Researcher: The target is a DNA-binding protein from Dysosmobacter: MSESRYYRDNLADILEFTEGRHLLSLEDVRRFTGIKKYSTLKNRFPFNGSKISAATLARSLSEVSK

The starting binder is an antibody Fv, numbered sequentially along each chain: VH: QVQLQESGPGLVKPSETLSLTCSVSGASVDDYHWIWIRQPAGKGLEWIGRFYSSDDIKYNPSLRSRVTMSVDTSKNQFSLKLTSVTAADTAVYYCARREYTYLLGRYRMYWGQGTLVTVSS VL: DIQMTQSPATLSASVGDRVSITCRASQSIDIYLAWYQQKPGKAPKLLIYKASTLQSGVPSRFSGSGSGSEFTLTISSLQPDDFAIYYCQQRGVTPSTFGQGTKVEIK

The predicted pose of the binder on its target:
Amino acid sequence: MSESRYYRDNLADILEFTEGRHLLSLEDVRRFTGIKKYSTLKNRFPFNGSKISAATLARSLSEVSK
Amino acid sequence: QVQLQESGPGLVKPSETLSLTCSVSGASVDDYHWIWIRQPAGKGLEWIGRFYSSDDIKYNPSLRSRVTMSVDTSKNQFSLKLTSVTAADTAVYYCARREYTYLLGRYRMYWGQGTLVTVSS
Amino acid sequence: DIQMTQSPATLSASVGDRVSITCRASQSIDIYLAWYQQKPGKAPKLLIYKASTLQSGVPSRFSGSGSGSEFTLTISSLQPDDFAIYYCQQRGVTPSTFGQGTKVEIK
Repeated sequence: MSESRYYRDNLADILEFTEGRHLLSLEDVRRFTGIKKYSTLKNRFPFNGSKISAATLARSLSEVSK
Repeated sequence: QVQLQESGPGLVKPSETLSLTCSVSGASVDDYHWIWIRQPAGKGLEWIGRFYSSDDIKYNPSLRSRVTMSVDTSKNQFSLKLTSVTAADTAVYYCARREYTYLLGRYRMYWGQGTLVTVSS
Repeated sequence: DIQMTQSPATLSASVGDRVSITCRASQSIDIYLAWYQQKPGKAPKLLIYKASTLQSGVPSRFSGSGSGSEFTLTISSLQPDDFAIYYCQQRGVTPSTFGQGTKVEIK
């Protein structure tokens, strides 16, 4: 399954937050997720350098994490 | 608990500058989106602009030449200045905070109670 | 700027009625539409965001539908507390814009 059960909802929330921007900085992800620690963000999300696409972030957020 | 309270003079003379402050408790002005909205008596709502960061502020094009928004992190305040006011600027002014926190699954809009600004001689 | 047009401007109804308010955007805004309720002397209260997602604490008799350029707020059984002015707001394009409002009043 290429989409998780929450992917479309997460992408919509990200794009409402960014007002249509598809490329997010580390600071954008900090504010959107509420995760404050720099190392936690980099460990949890597949940044490419200092950026992550909205689609990639939405997929990462859609996984159930333990 | 997040609370927002507008303050400023209730009466402003034509051609002067309207200055309003939104005092914030229970949250930092450095997070989320901060918005000014106004409503003339008996009329609809008009979006004035929103603050995301010092490098990402958006203003309503109809007001762009007269409006400035800023944040003072030391006082935890979100401010509005509107220059060269006329009677058309008479309205209730609201500050608001748009919050989405993914970890909490929380989407919220926080509004101040509003403050009336009258532009009159 | 995207113009948001609400209809009707005024809606007279009785307690228990099913009522619907429509909001039309001059361009597609996808699902980035919010509905607000406002009572005299009070700030607006968010009811619905992303066209159909009910805000926490809002009664389930409120529902939203639509996407693109046509949106509907429905109150399934009108209650005394629901007599107010309702606004739609688009957040898909800057500047964000509001509809002119719909007053729901007692018949």

Where do they meet?

Modeller: At a largely helical surface, where the target's acidic D13, E16 and loop residue E19 lie alongside the nonpolar F17 and F32. All structures and binding effects here are model predictions, so experiments could disagree. Each mutant is compared with its parent, the best design so far.

Researcher: Are heavy-chain D31Q and light-chain Y32N expected to increase affinity?

Modeller: No, a large decrease is expected. In the parent, heavy-chain D31 forms a salt bridge with target K36, and light-chain Y32 rests against target E16. The edits remove that charge and that ring, but the mutant cannot be placed reliably on the target, so its contacts are unknown.

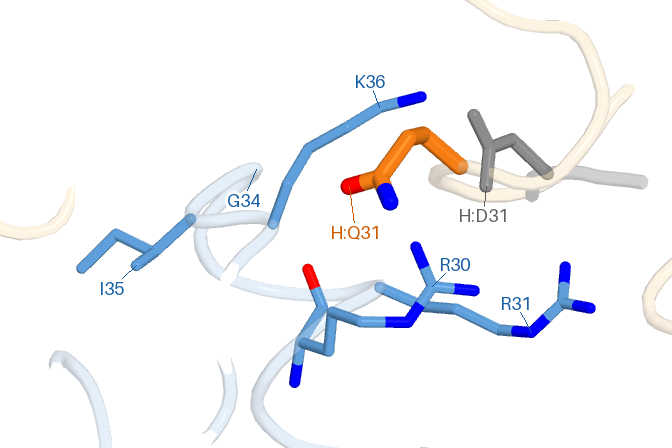
Heavy-chain D31Q near target R31 and K36, with the old side chain gray, the new one orange and target residues blue. Here and below, any dashes link polar atoms that lie close in one sampled model; a bond that most other predictions lack is treated as absent in the text.

Researcher: If I skip heavy-chain H33K with Y102F, do I miss a better binder?

Modeller: No, predicted binding is about the same, so the parent stays. Heavy-chain K33 keeps the histidine's contacts with target F17, and both it and heavy-chain K58 gain salt bridges to target E19. Heavy-chain F102 keeps target L61 but loses N10 and F32. The gains and losses may cancel.

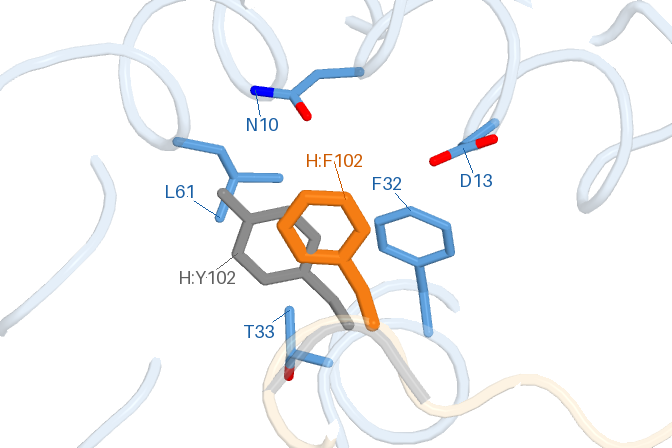
Heavy-chain Y102F near target N10, F32 and L61.

Researcher: Predict the consequence of light-chain I31L and R91H for target engagement.

Modeller: Probably weaker engagement. Light-chain residue 31 only grazes target A12 either way. Light-chain H91 packs and hydrogen-bonds with target E16 but lacks arginine's salt bridge, and a mostly neutral ring may suit that acid less well. Heavy-chain H33 and L103 also lose hydrogen bonds to the target backbone.

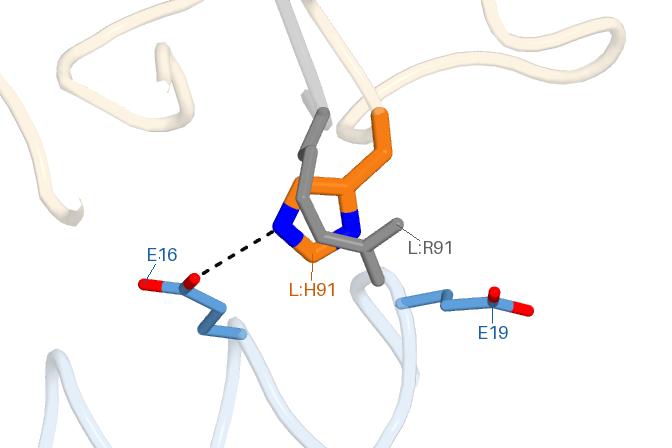
Light-chain R91H near target E16 and E19.

Researcher: What would you expect from heavy-chain D30E with light-chain Y32N?

Modeller: Expect weaker binding. Heavy-chain E30 preserves a backbone hydrogen bond with target R31, while the small light-chain N32 loses tyrosine's packing against target E16. That may contribute, as may the loss of heavy-chain links to target K36 and T33.

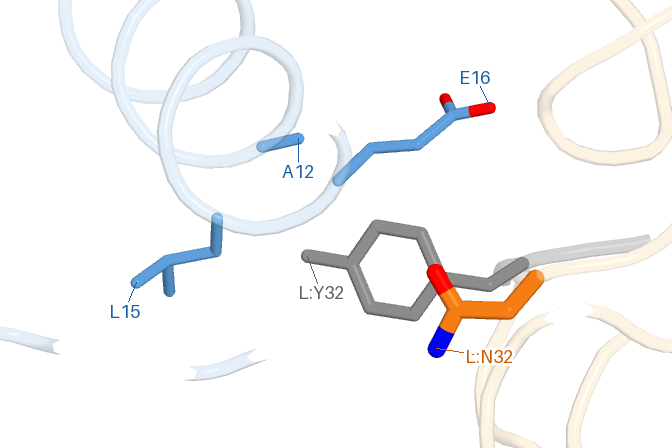
Light-chain Y32N near target A12, L15 and E16.

Researcher: How do heavy-chain Y107F and light-chain Y32F affect complex formation?

Modeller: It is predicted to be favoured, and this mutant becomes the parent. Heavy-chain F107 gives up a hydrogen bond to target E16 but now lies across D13, E16 and F17. Light-chain F32 extends its contact from target E16 to A12 and L15. Without hydroxyls, the rings may fit the helix better, outweighing losses elsewhere such as the salt bridge to target K36. Neither edit can be credited alone.

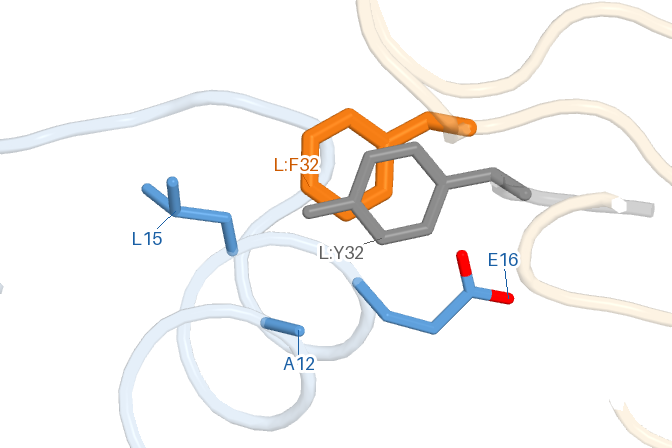
Light-chain Y32F near target A12, L15 and E16.

Researcher: How would you characterise the impact of heavy-chain Y52K and light-chain G92A on the bound state?

Modeller: It is predicted to be greatly destabilised. Heavy-chain Y52 packs against target F17 and R31 and hydrogen-bonds to D28. Lysine instead reaches target E19 and the F17 backbone, bringing its positive charge near R21. Lost packing and repulsion plausibly outweigh the new salt bridge. Light-chain residue 92 remains peripheral.

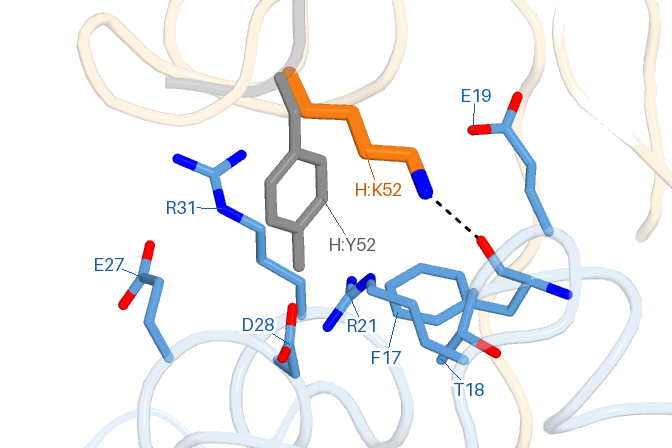
Heavy-chain Y52K near target F17, E19, R21, D28 and R31.

Researcher: Should heavy-chain Y100F and light-chain T94L increase affinity?

Modeller: Yes, an increase is expected, and both carry forward. Heavy-chain F100 loses the hydrogen bond to target D13 but stays seated against D13, F17 and F32. Light-chain L94 leans on target E19, where threonine has no lasting contact. Leucine may cover the nonpolar stem of that glutamate, though the two effects are not separated.

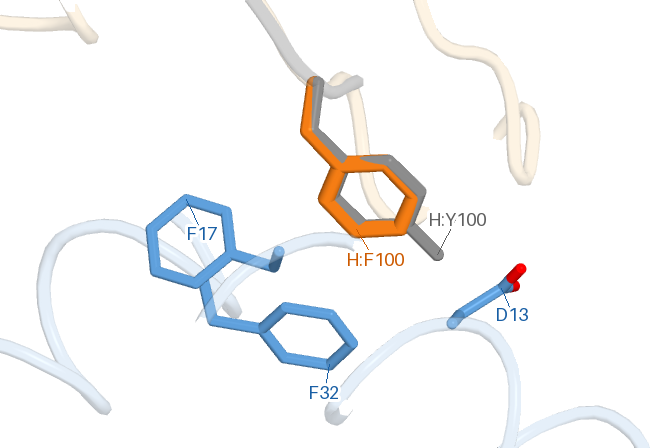
Heavy-chain Y100F near target D13, F17 and F32.

Researcher: Would skipping heavy-chain Y52H with light-chain L94W mean missing a better binder?

Modeller: No, predicted binding declines sharply. Heavy-chain H52 keeps the backbone hydrogen bond with target R31 but loses tyrosine's packing and its bond to D28. Light-chain W94 loses hold of target E19. Histidine may be too short, and tryptophan too bulky.

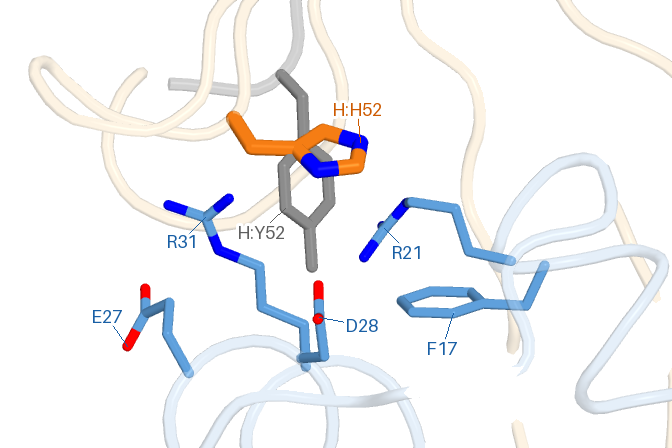
Heavy-chain Y52H near target F17, D28 and R31.

Researcher: Predict what heavy-chain D30S and G105H do to engagement.

Modeller: Probably stronger engagement, making this the new parent. Heavy-chain S30 loses aspartate's faint contact with target R31, and heavy-chain H105 brushes target N10 and D13, where glycine brushes only D13. Light-chain R91 gains a hydrogen bond to the target E16 backbone. These small shifts do not clearly explain the gain.

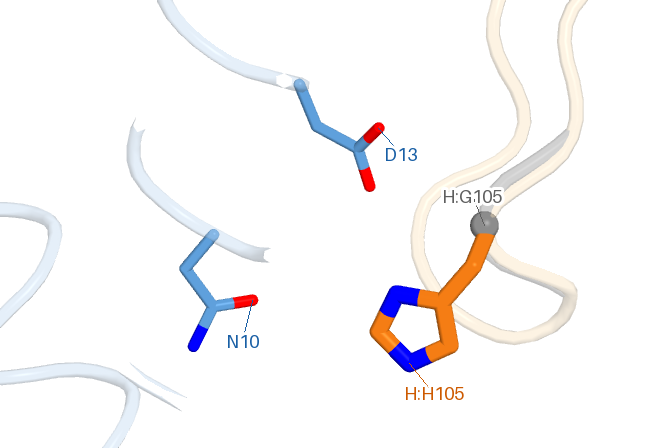
Heavy-chain G105H near target N10 and D13.

Researcher: What should I expect from heavy-chain D56E and R98N?

Modeller: Expect much weaker binding. Heavy-chain R98 holds target E16 through a salt bridge and a hydrogen bond to its backbone, and the shorter, neutral asparagine makes neither. That seems the likelier cause, since heavy-chain residue 56 only skims target R21 before and after.

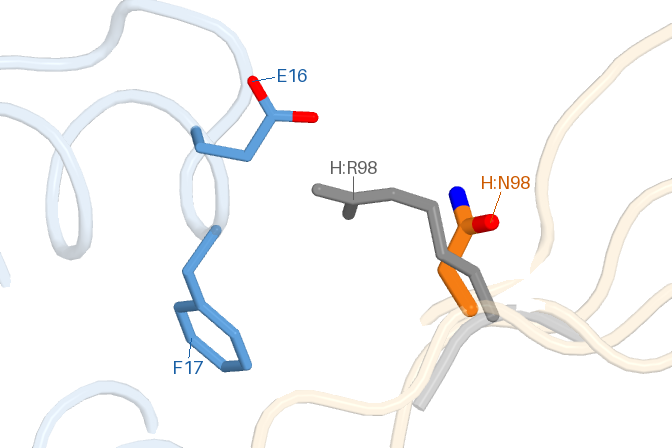
Heavy-chain R98N near target E16 and F17.

Researcher: Predict the effect of heavy-chain S53G and F100Y on complex formation.

Modeller: It is predicted to be essentially unaffected, so the parent stays. Heavy-chain residue 53 remains at the edge of target R31. Heavy-chain Y100 recovers its hydrogen bond to target D13 with the same packing partners, suggesting that the ring matters more than the hydroxyl.

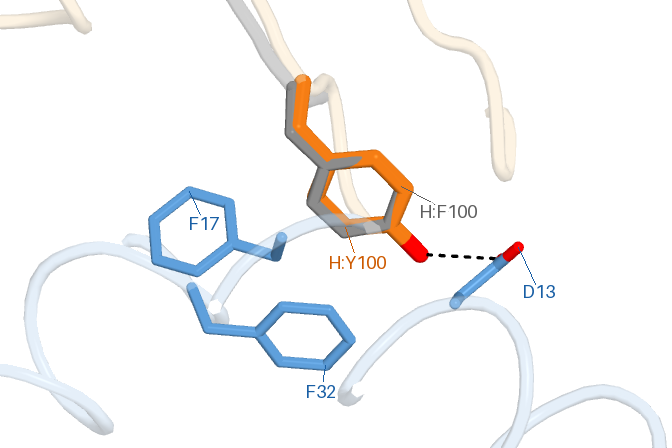
Heavy-chain F100Y near target D13, F17 and F32.

Researcher: What do heavy-chain Y32K and R50T do to the bound state?

Modeller: Its modelled stability is about the same, and neither is kept. Heavy-chain residue 32 hardly meets target R31 either way. Heavy-chain T50 trades a salt bridge with target E19 for a hydrogen bond and removes a positive charge near R21, which may balance out. Heavy-chain Y52 also shifts toward target T18 and E19.

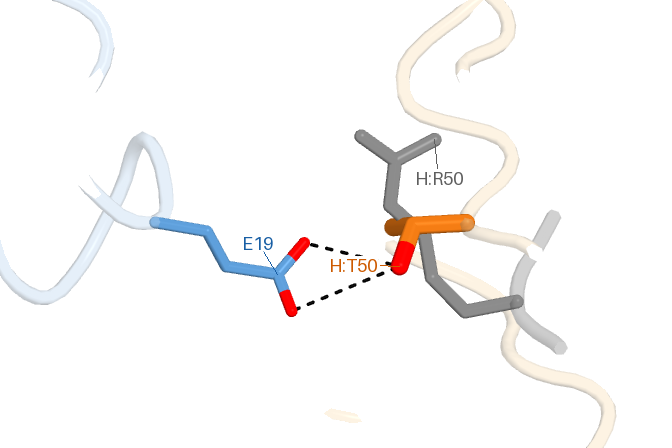
Heavy-chain R50T near target E19.

Researcher: Are heavy-chain F100V and F107L expected to raise affinity?

Modeller: No, a decrease is expected. Heavy-chain V100 retains only target F17, and heavy-chain L107 only target E16. Both remain hydrophobic, but apparently cannot cover the surface that the broad rings do.

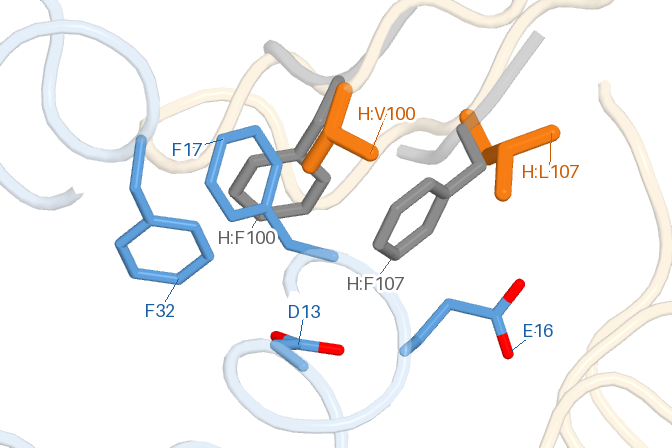
Heavy-chain F100V and F107L near target D13, E16, F17 and F32.

Researcher: If I leave out heavy-chain F100D with light-chain F32M, do I miss an improvement?

Modeller: No, computed binding falls steeply. Light-chain M32 still covers target A12, L15 and E16. Heavy-chain D100 keeps target F17 but loses D13 and F32. Replacing a ring with a negative charge on this acidic, partly nonpolar patch is the more plausible cost.

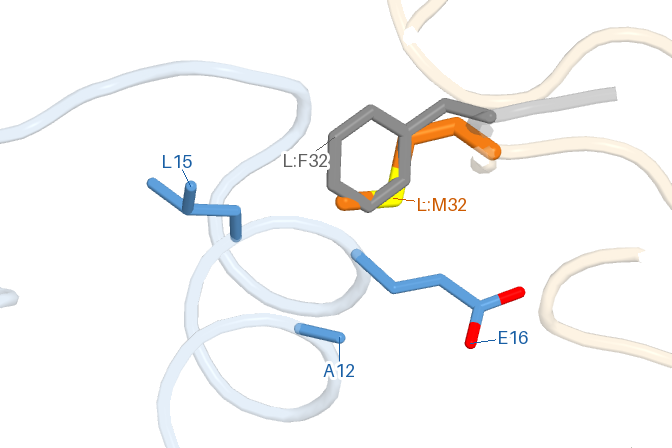
Light-chain F32M near target A12, L15 and E16.

Researcher: What would you expect with heavy-chain Y52W and light-chain F32V?

Modeller: Expect weaker binding. Heavy-chain W52 keeps the packing against target F17 and R31 but loses tyrosine's hydrogen bonds with D28 and R31. The smaller light-chain V32 no longer reaches target A12. Either loss could matter.

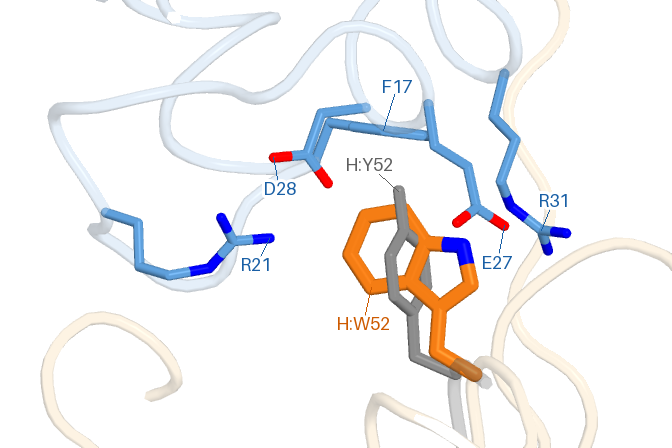
Heavy-chain Y52W near target F17, D28 and R31.

Researcher: How do light-chain R91K and L94H affect engagement?

Modeller: It is predicted to weaken. Light-chain R91 pairs with target E16 and E19 and hydrogen-bonds to the E16 backbone. Lysine keeps only the E16 salt bridge, perhaps because it lacks arginine's broad, forked tip. Light-chain H94 also loses leucine's contact with target E19.

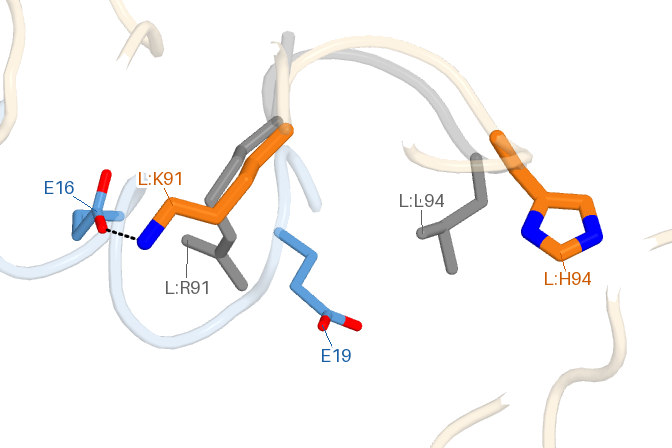
Light-chain R91K and L94H near target E16 and E19.

Researcher: Which design is best overall?

Modeller: The one carrying heavy-chain D30S, Y100F, G105H and Y107F with light-chain Y32F and T94L. It is predicted to bind far better than the start, with a confidently modelled interface: VH: QVQLQESGPGLVKPSETLSLTCSVSGASVSDYHWIWIRQPAGKGLEWIGRFYSSDDIKYNPSLRSRVTMSVDTSKNQFSLKLTSVTAADTAVYYCARREFTYLLHRFRMYWGQGTLVTVSS VL: DIQMTQSPATLSASVGDRVSITCRASQSIDIFLAWYQQKPGKAPKLLIYKASTLQSGVPSRFSGSGSGSEFTLTISSLQPDDFAIYYCQQRGVLPSTFGQGTKVEIK

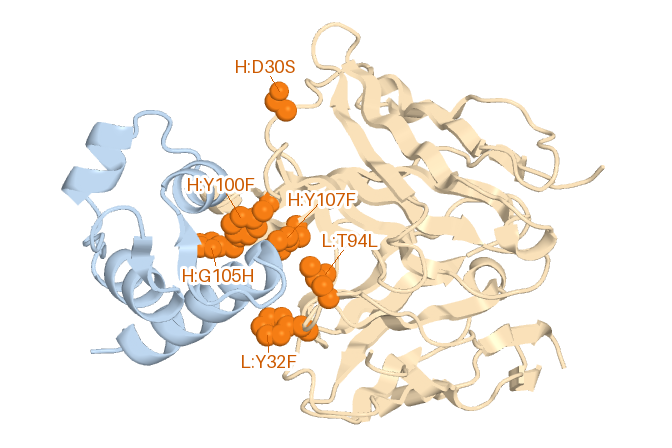
The whole final complex, with the target pale blue, the binder pale orange and side chains that differ from the start as orange spheres.

Researcher: What does this target want from a binder?

Modeller: The predictions favour broad rings over the target helix from A12 to F17: phenylalanine at heavy-chain 107 and light-chain 32, and phenylalanine or tyrosine at heavy-chain 100. They favour tyrosine at heavy-chain 52, combining packing with a hydrogen bond to target D28, while heavy-chain Y102 covers target F32, T33 and L61. Around target E16 and E19, they favour arginine at heavy-chain 98 and light-chain 91, and leucine at light-chain 94.

They argue against shrinking the rings, replacing them with charges, or swapping out those arginines, and an extra hydrogen bond or salt bridge does not guarantee a gain. Because the edits come in pairs, each preference for a single position remains an inference.